The site on this target, an RloB domain-containing protein from Advenella, is crowded with lysine and arginine spread over a helix, strands and loops. These side chains carry positive charge at the end of long, partly nonpolar stems, and a binder has to accommodate both.

Target sequence: MGKKIQQRKTLLVVGEGETECAFLTYLKRVYRQGKNTVKVTVKNAHGKGPEHVFDHAQRCCRTADYDKVAVVMDTDIPWPQELVTQAKQQGVVLIGNKPCVEGLFLELLSKPVPVLSAACKTKIKQVLKKKNFLNPEDYGNWCTKVLLEDPKFNEQPLGNLIKLYQGR

The starting design is a 74-residue minibinder: QELSDEERAQAAAEADIAAALSRVDDPRLKALKEKGPNLTLTDLDAAEDAVYPGPPPEVDEALDKLEEIIERNQ

A model of the two together, with the target as the first chain:
């Protein structure tokens, strides 16, 4: 009787929308390590603000026990203090993208990050000459492991997220 | 030059995928069985999202084997 699966590390990551979840799925591929791979489950909350994303993660946790839980959200909408407090109490890691995930993509490419999310979305499409970022298979051409592991992300949201994917 | 190298590799991959899934009767893997030789990492990601945490050992082993097969044939 094999119980090996019960010892495999698991991570739930809930993204706010399709672009976040495509990126989160791409990270699963970058950080696969065979038998030592953290098994990451990516769920899409389909946006509606930080409280909805957090509630979605809580619902997922009622039906399954993950070793670690993270939510990945934009910061262009302020996070209520009670949400932050509850996340800490429940051990849910909050990963914020400033102002949005497209801002993170620009930062990965060492481009200036506009203050507004809409400007980030426009600029990243122009920079990468892509219409969207919905397919995880399209990230490998630009979002390399070297960029992801740039020391500028140490103790930043991306670096903390990557540690979770690595089981650290 | 009987069968092309590509035809032999595809047939071997199809057999390996069928064998990996043959001992697993989990409805969450139905889509993988239907894909057969067209199975991709995207399909595998979706199945993993559905079964973890805590799948039966035979499901975990099948998914690991499928990953090896897909990566070998990319």
């Amino acid at each position: 009787m094999g119980k090996k699966i019960q010892q495999r590390k698991t991570l739930l990551v809930v993204g706010e929308g399709e672009t976040e979840c495509a990126f989160l799925t791409y990270l699963k591929r970058v950080y696969r390590q065979g038998k030592n791979t953290v098994k990451v489950t990516v769920k899409n909350a389909h946006g509606k603000g930080p409280e909805h994303v957090f509630d979605h993660a809580q619902r997922c946790c009622r039906t399954a026990d993950y070793d670690k839980v993270a939510v990945v959200m934009d910061t262009d909408i302020p996070w209520p203090q009670e949400l932050v407090t509850q996340a800490k109490q429940q051990g849910v890691v909050l990963i914020g993208n400033k102002p949005c995930v497209e801002g993170l993509f620009l930062e990965l490419l060492s481009k200036p990050v506009p203050v507004l999310s809409a400007a980030c979305k426009t600029k990243i499409k122009q920079v990468l000459k892509k219409k969207n970022f919905l397919n995880p298979e399209d990230y490998g051409n630009w979002c390399t492991k070297v960029l992801l592991e740039d020391p500028k992300f140490n103790e930043q949201p991306l670096g903390n997220l990557i540690k979770l994917y690595q089981g650290r | 030059q009987e069968l092309s190298d590509e035809e032999r590799a595809q047939a071997a991959a199809e057999a390996d995928i069928a064998a990996a899934l043959s001992r697993v009767d989990d409805p969450r893997l139905k889509a993988l069985k239907e894909k057969g030789p067209n199975l991709t990492l995207t399909d595998l990601d979706a199945a993993e999202d559905a079964v973890y945490p805590g799948p039966p050992p035979e499901v975990d082993e099948a998914l690991d084997k499928l990953e090896e097969i897909i990566e070998r044939n990319q």

Every structure and effect on binding described here comes from computational prediction, not measurement. Each design is built on and compared with the incumbent, the best design so far. Swap positions always refer to the binder.

## Position 41

Swapping L to W at position 41, in helix 3, is predicted to be advantageous. The leucine only grazes target R29, whereas the tryptophan lies against both R29 and R32. Binder L44 also gains contact with target R32, while binder T42 loses its hydrogen bond to R29. A broad aromatic ring probably suits the stems and flat charged groups of these arginines. W41 is carried forward.

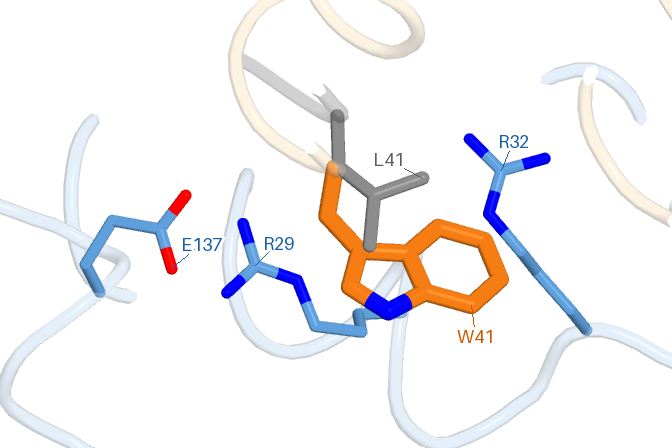
L to W at position 41 beside target R29, R32 and E137, with the old side chain gray, the new one orange and target residues blue. Here and below, any dashes link polar atoms that lie close in one sampled model; the text goes by what most predictions agree on, which may be fewer bonds.

## Position 49

With D to R at position 49, predicted binding is much weaker, and the binder cannot be placed reliably. This helix 3 aspartate forms a salt bridge with target K28 and a hydrogen bond to the backbone of target V42. Arginine would put a bulky positive group beside the lysine, a likely source of repulsion.

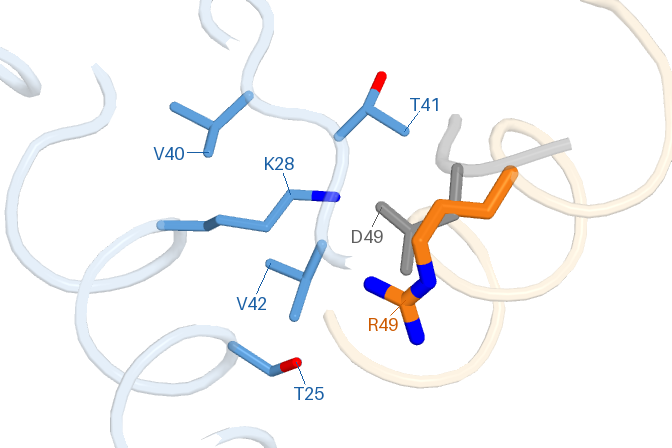
D to R at position 49, overlaid on the incumbent's pose near target K28, T41 and V42.

## Positions 52, 53 and 67

The combination of Y to R at position 52, P to Y at 53 and E to Q at 67 is far inferior by the score. In the incumbent, loop residue Y52 touches target R8 and K39, P53 nestles against target T10, A64, D65 and Y66, and E67 in helix 4 pairs with target R32. Added positive charge, a reshaped loop or the lost pairing could each matter, but no dependable complex emerges to distinguish them.

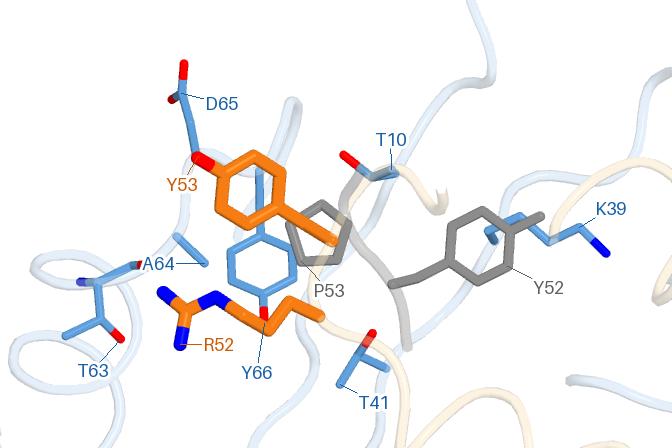
Y to R at position 52 and P to Y at 53, superposed on the incumbent's pose by target T10, K39, A64 and Y66.

## Position 44

The modelled interface deteriorates with L to Y at position 44, in helix 3. Leucine rests against target R32; tyrosine instead hydrogen-bonds to target K39. Binder E48 gains contact with K39 but loses its salt bridge to R32, and binder D64 loses one to target K35. The new bond apparently does not repay these losses.

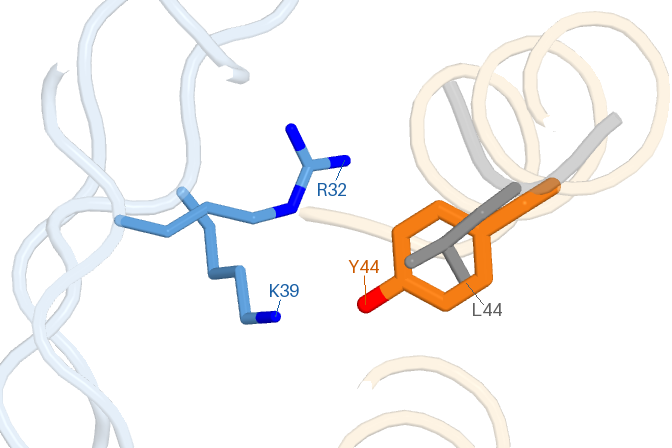
L to Y at position 44, with target R32 and K39.

## Positions 15, 60 and 70

Swapping A to K at position 15, D to P at 60 and I to L at 70 is predicted to be severely damaging, leaving the binding mode uncertain. Of the original residues, only D60 steadily contacts the target, through a salt bridge to R8. Proline removes that charge and may distort helix 4, though the other swaps could also contribute.

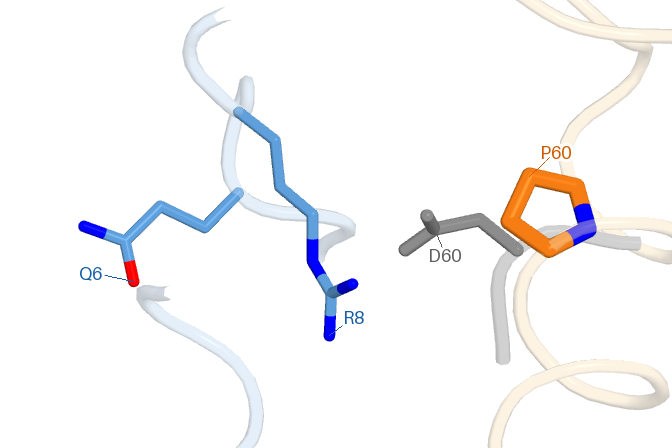
D to P at position 60, near target Q6 and R8.

## Positions 49, 53 and 67

Predicted binding is far weaker with D to E at position 49, P to I at 53 and E to N at 67. No trustworthy arrangement is found. Glutamate keeps the charge that pairs with target K28 but lengthens its reach, isoleucine removes the loop's rigid proline, and asparagine cannot form a salt bridge with target R32. Their effects cannot be separated.

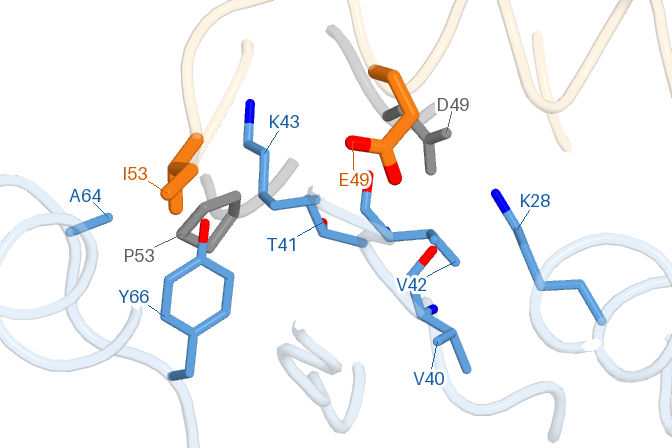
D to E at position 49 and P to I at 53, placed on the incumbent's pose with target K28, V42, A64 and Y66.

## Positions 12, 19 and 45

With A to E at position 12, A to R at 19 and D to F at 45, the modelled interface improves greatly. Positions 12 and 19, in helix 1, make no lasting target contact before or after. In helix 3, D45 touches target T25 and forms a salt bridge with R32, while F45 spreads across target T25, K28, R29 and R32.

The backbone of binder W41 gains a hydrogen bond to target E137, and binder Y52 replaces P53 against target T10. Binder L44 and E67 lose packing against R32, although E67 keeps its salt bridge. Covering the basic side chains with a ring is a plausible source of the gain, but that swap is not tested alone. All three are carried forward.

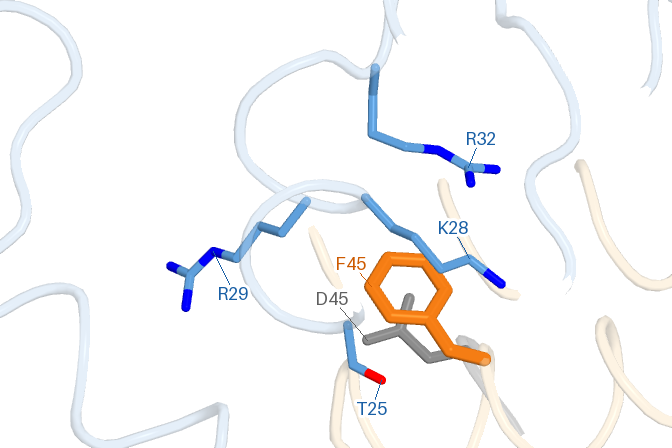
D to F at position 45, among target T25, K28, R29 and R32.

## Position 53

Swapping P to F at position 53 is far inferior by the score and yields no convincing complex. The proline sits against target A64 and Y66. Its compact shape and restraint on the loop may both matter, which also fits the earlier designs carrying tyrosine or isoleucine here.

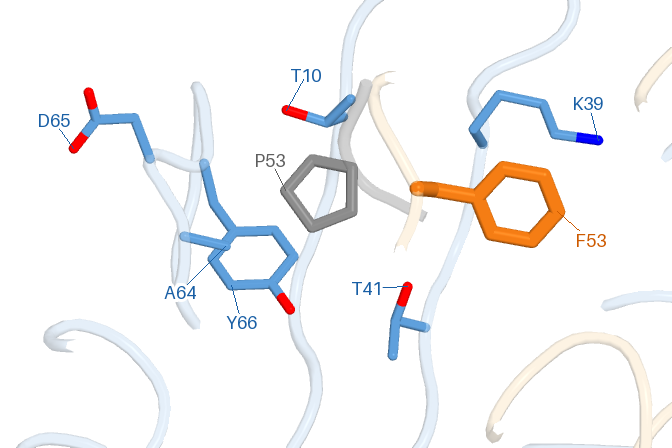
P to F at position 53, near target T10, A64, D65 and Y66.

## Positions 45, 49 and 60

The modelled interface deteriorates sharply with F to Y at position 45, D to S at 49 and D to N at 60. The binder's placement becomes unclear. Tyrosine adds a hydroxyl to the ring covering the target helix, and serine gives up the salt bridge with target K28. D60 by now only brushes target Q6, R8 and K39, making it a less obvious cause, though none of the swaps is isolated.

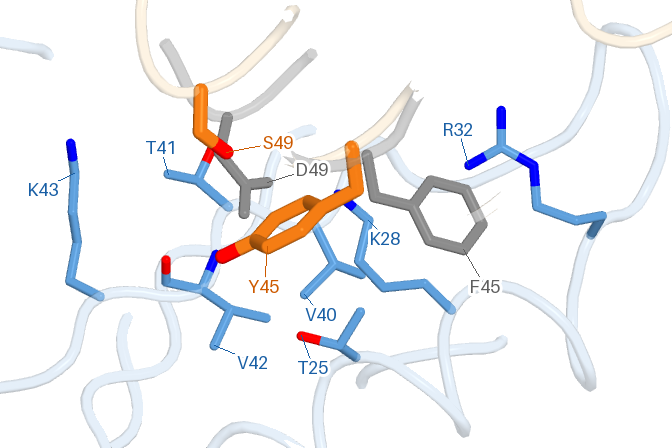
F to Y at position 45 and D to S at 49, overlaid on the incumbent's pose beside target T25, K28, R32 and T41.

## Positions 15, 41 and 42

Swapping A to L at position 15, W to I at 41 and T to D at 42 is predicted to be highly damaging, with no reliable docking. A15 has no steady target contact. Isoleucine removes the ring from target R29 and R32, while aspartate puts negative charge where T42 hydrogen-bonds to target E137. Lost coverage and repulsion are both plausible explanations.

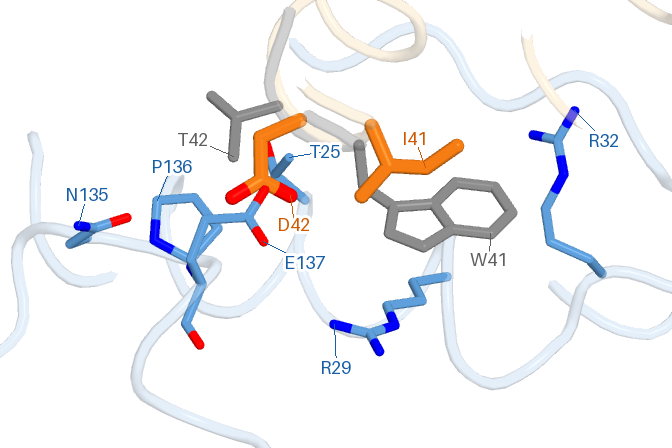
W to I at position 41 and T to D at 42, superposed on the incumbent's pose with target R29, R32 and E137.

## Positions 42, 45 and 49

With T to Y at position 42, F to S at 45 and D to L at 49, predicted binding is much weaker. The model settles on no credible complex. Together these swaps remove the threonine bonded to target E137, the ring over the target helix and an acid paired with target K28, so no single cause can be assigned.

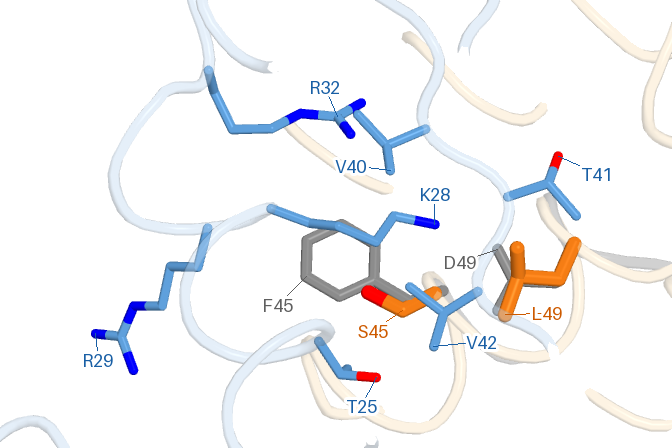
F to S at position 45 and D to L at 49, placed on the incumbent's pose near target K28, R29, R32 and T41.

## Position 48

Swapping E to A at position 48 is far inferior by the score, and the binding geometry is left in doubt. This helix 3 glutamate forms salt bridges with target K28, R32 and K39. Alanine has neither the charge nor the reach, suggesting that this link between the target's helix and strand is central.

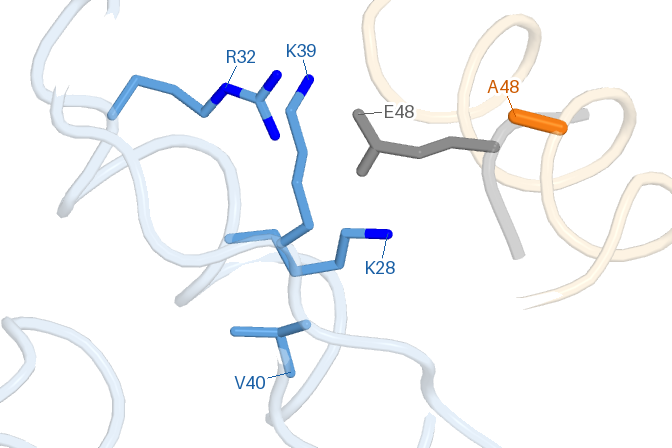
E to A at position 48, overlaid on the incumbent's pose among target K28, R32 and K39.

## Position 46

Swapping A to E at position 46 is predicted to be tolerated, with essentially no change. Neither residue makes a steady target contact, despite lying in helix 3. An extra acid seems to offer little without a partner, and the incumbent keeps A46.

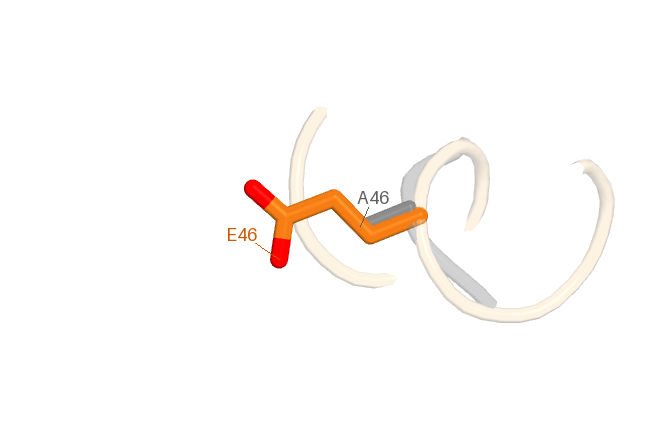
A to E at position 46, with no target residue close enough to draw.

## Position 52

Predicted binding is weaker with Y to F at position 52. Tyrosine touches target T10 and K39; phenylalanine keeps only K39, while binder P53 picks up T10. The hydroxyl may help seat the ring, but no hydrogen bond is seen, so the contacts explain the loss only partly.

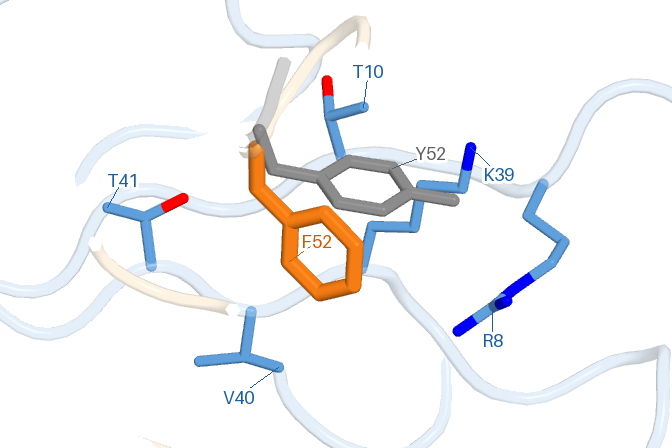
Y to F at position 52, near target R8, T10 and K39.

## Positions 42, 45 and 60

The modelled interface deteriorates with T to N at position 42, F to D at 45 and D to E at 60. N42 hydrogen-bonds to target R29 but merely touches E137, to which threonine was bonded. D45 still touches target T25 and replaces the ring's packing with salt bridges to K28, R29 and R32. E60 turns a glancing contact with target R8 into a salt bridge.

Binder W41 loses its backbone bond to target E137, binder P53 displaces Y52 at target T10, and binder E67 regains packing against target R32. The added salt bridges apparently fail to offset the lost ring and hydrogen bonds, although the swaps cannot be judged individually.

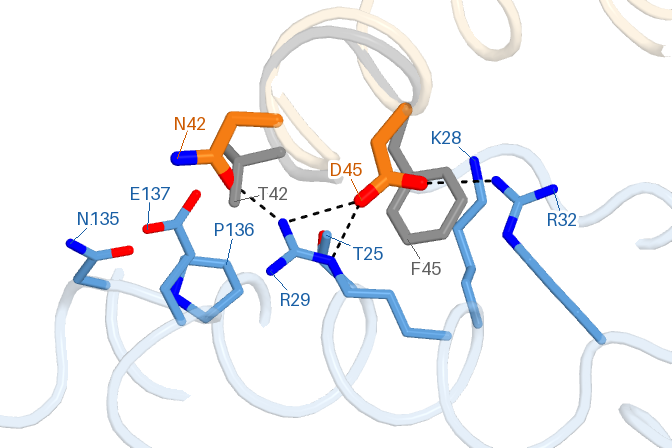
T to N at position 42 and F to D at 45, with target K28, R29, R32 and E137.

## The resulting design

The best design overall carries E12, R19, W41 and F45. It is far superior to the start by the score, and its interface is predicted with confidence.

Final sequence: QELSDEERAQAEAEADIARALSRVDDPRLKALKEKGPNLTWTDLFAAEDAVYPGPPPEVDEALDKLEEIIERNQ

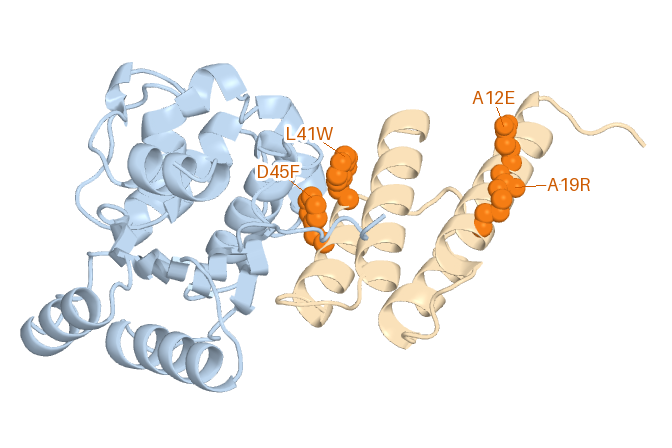
The whole final complex, with the target pale blue, the binder pale orange and side chains that differ from the start as orange spheres.

## What the target wants

The predictions favor aromatic coverage of the target's basic helix, backed by well-placed acids. Binder helix 3 carries most of the interface: W41 and F45 cover target R29 and R32, E48 pairs with target K28, R32 and K39, and D49 pairs with K28. The small, polar T42 hydrogen-bonds to target E137. In the loop, the predictions favor tyrosine at 52 and proline at 53. Helix 4 adds salt bridges from D64 to target R8 and K39 and from E67 to R32, though neither acid is tested alone.

The clearest swaps to avoid are alanine at 48, arginine at 49 and phenylalanine at 53, followed by tyrosine at 44 and phenylalanine at 52. Support for F45 and T42 comes only from combined swaps. Even on this positively charged site, adding acids or salt bridges does not by itself ensure stronger predicted binding.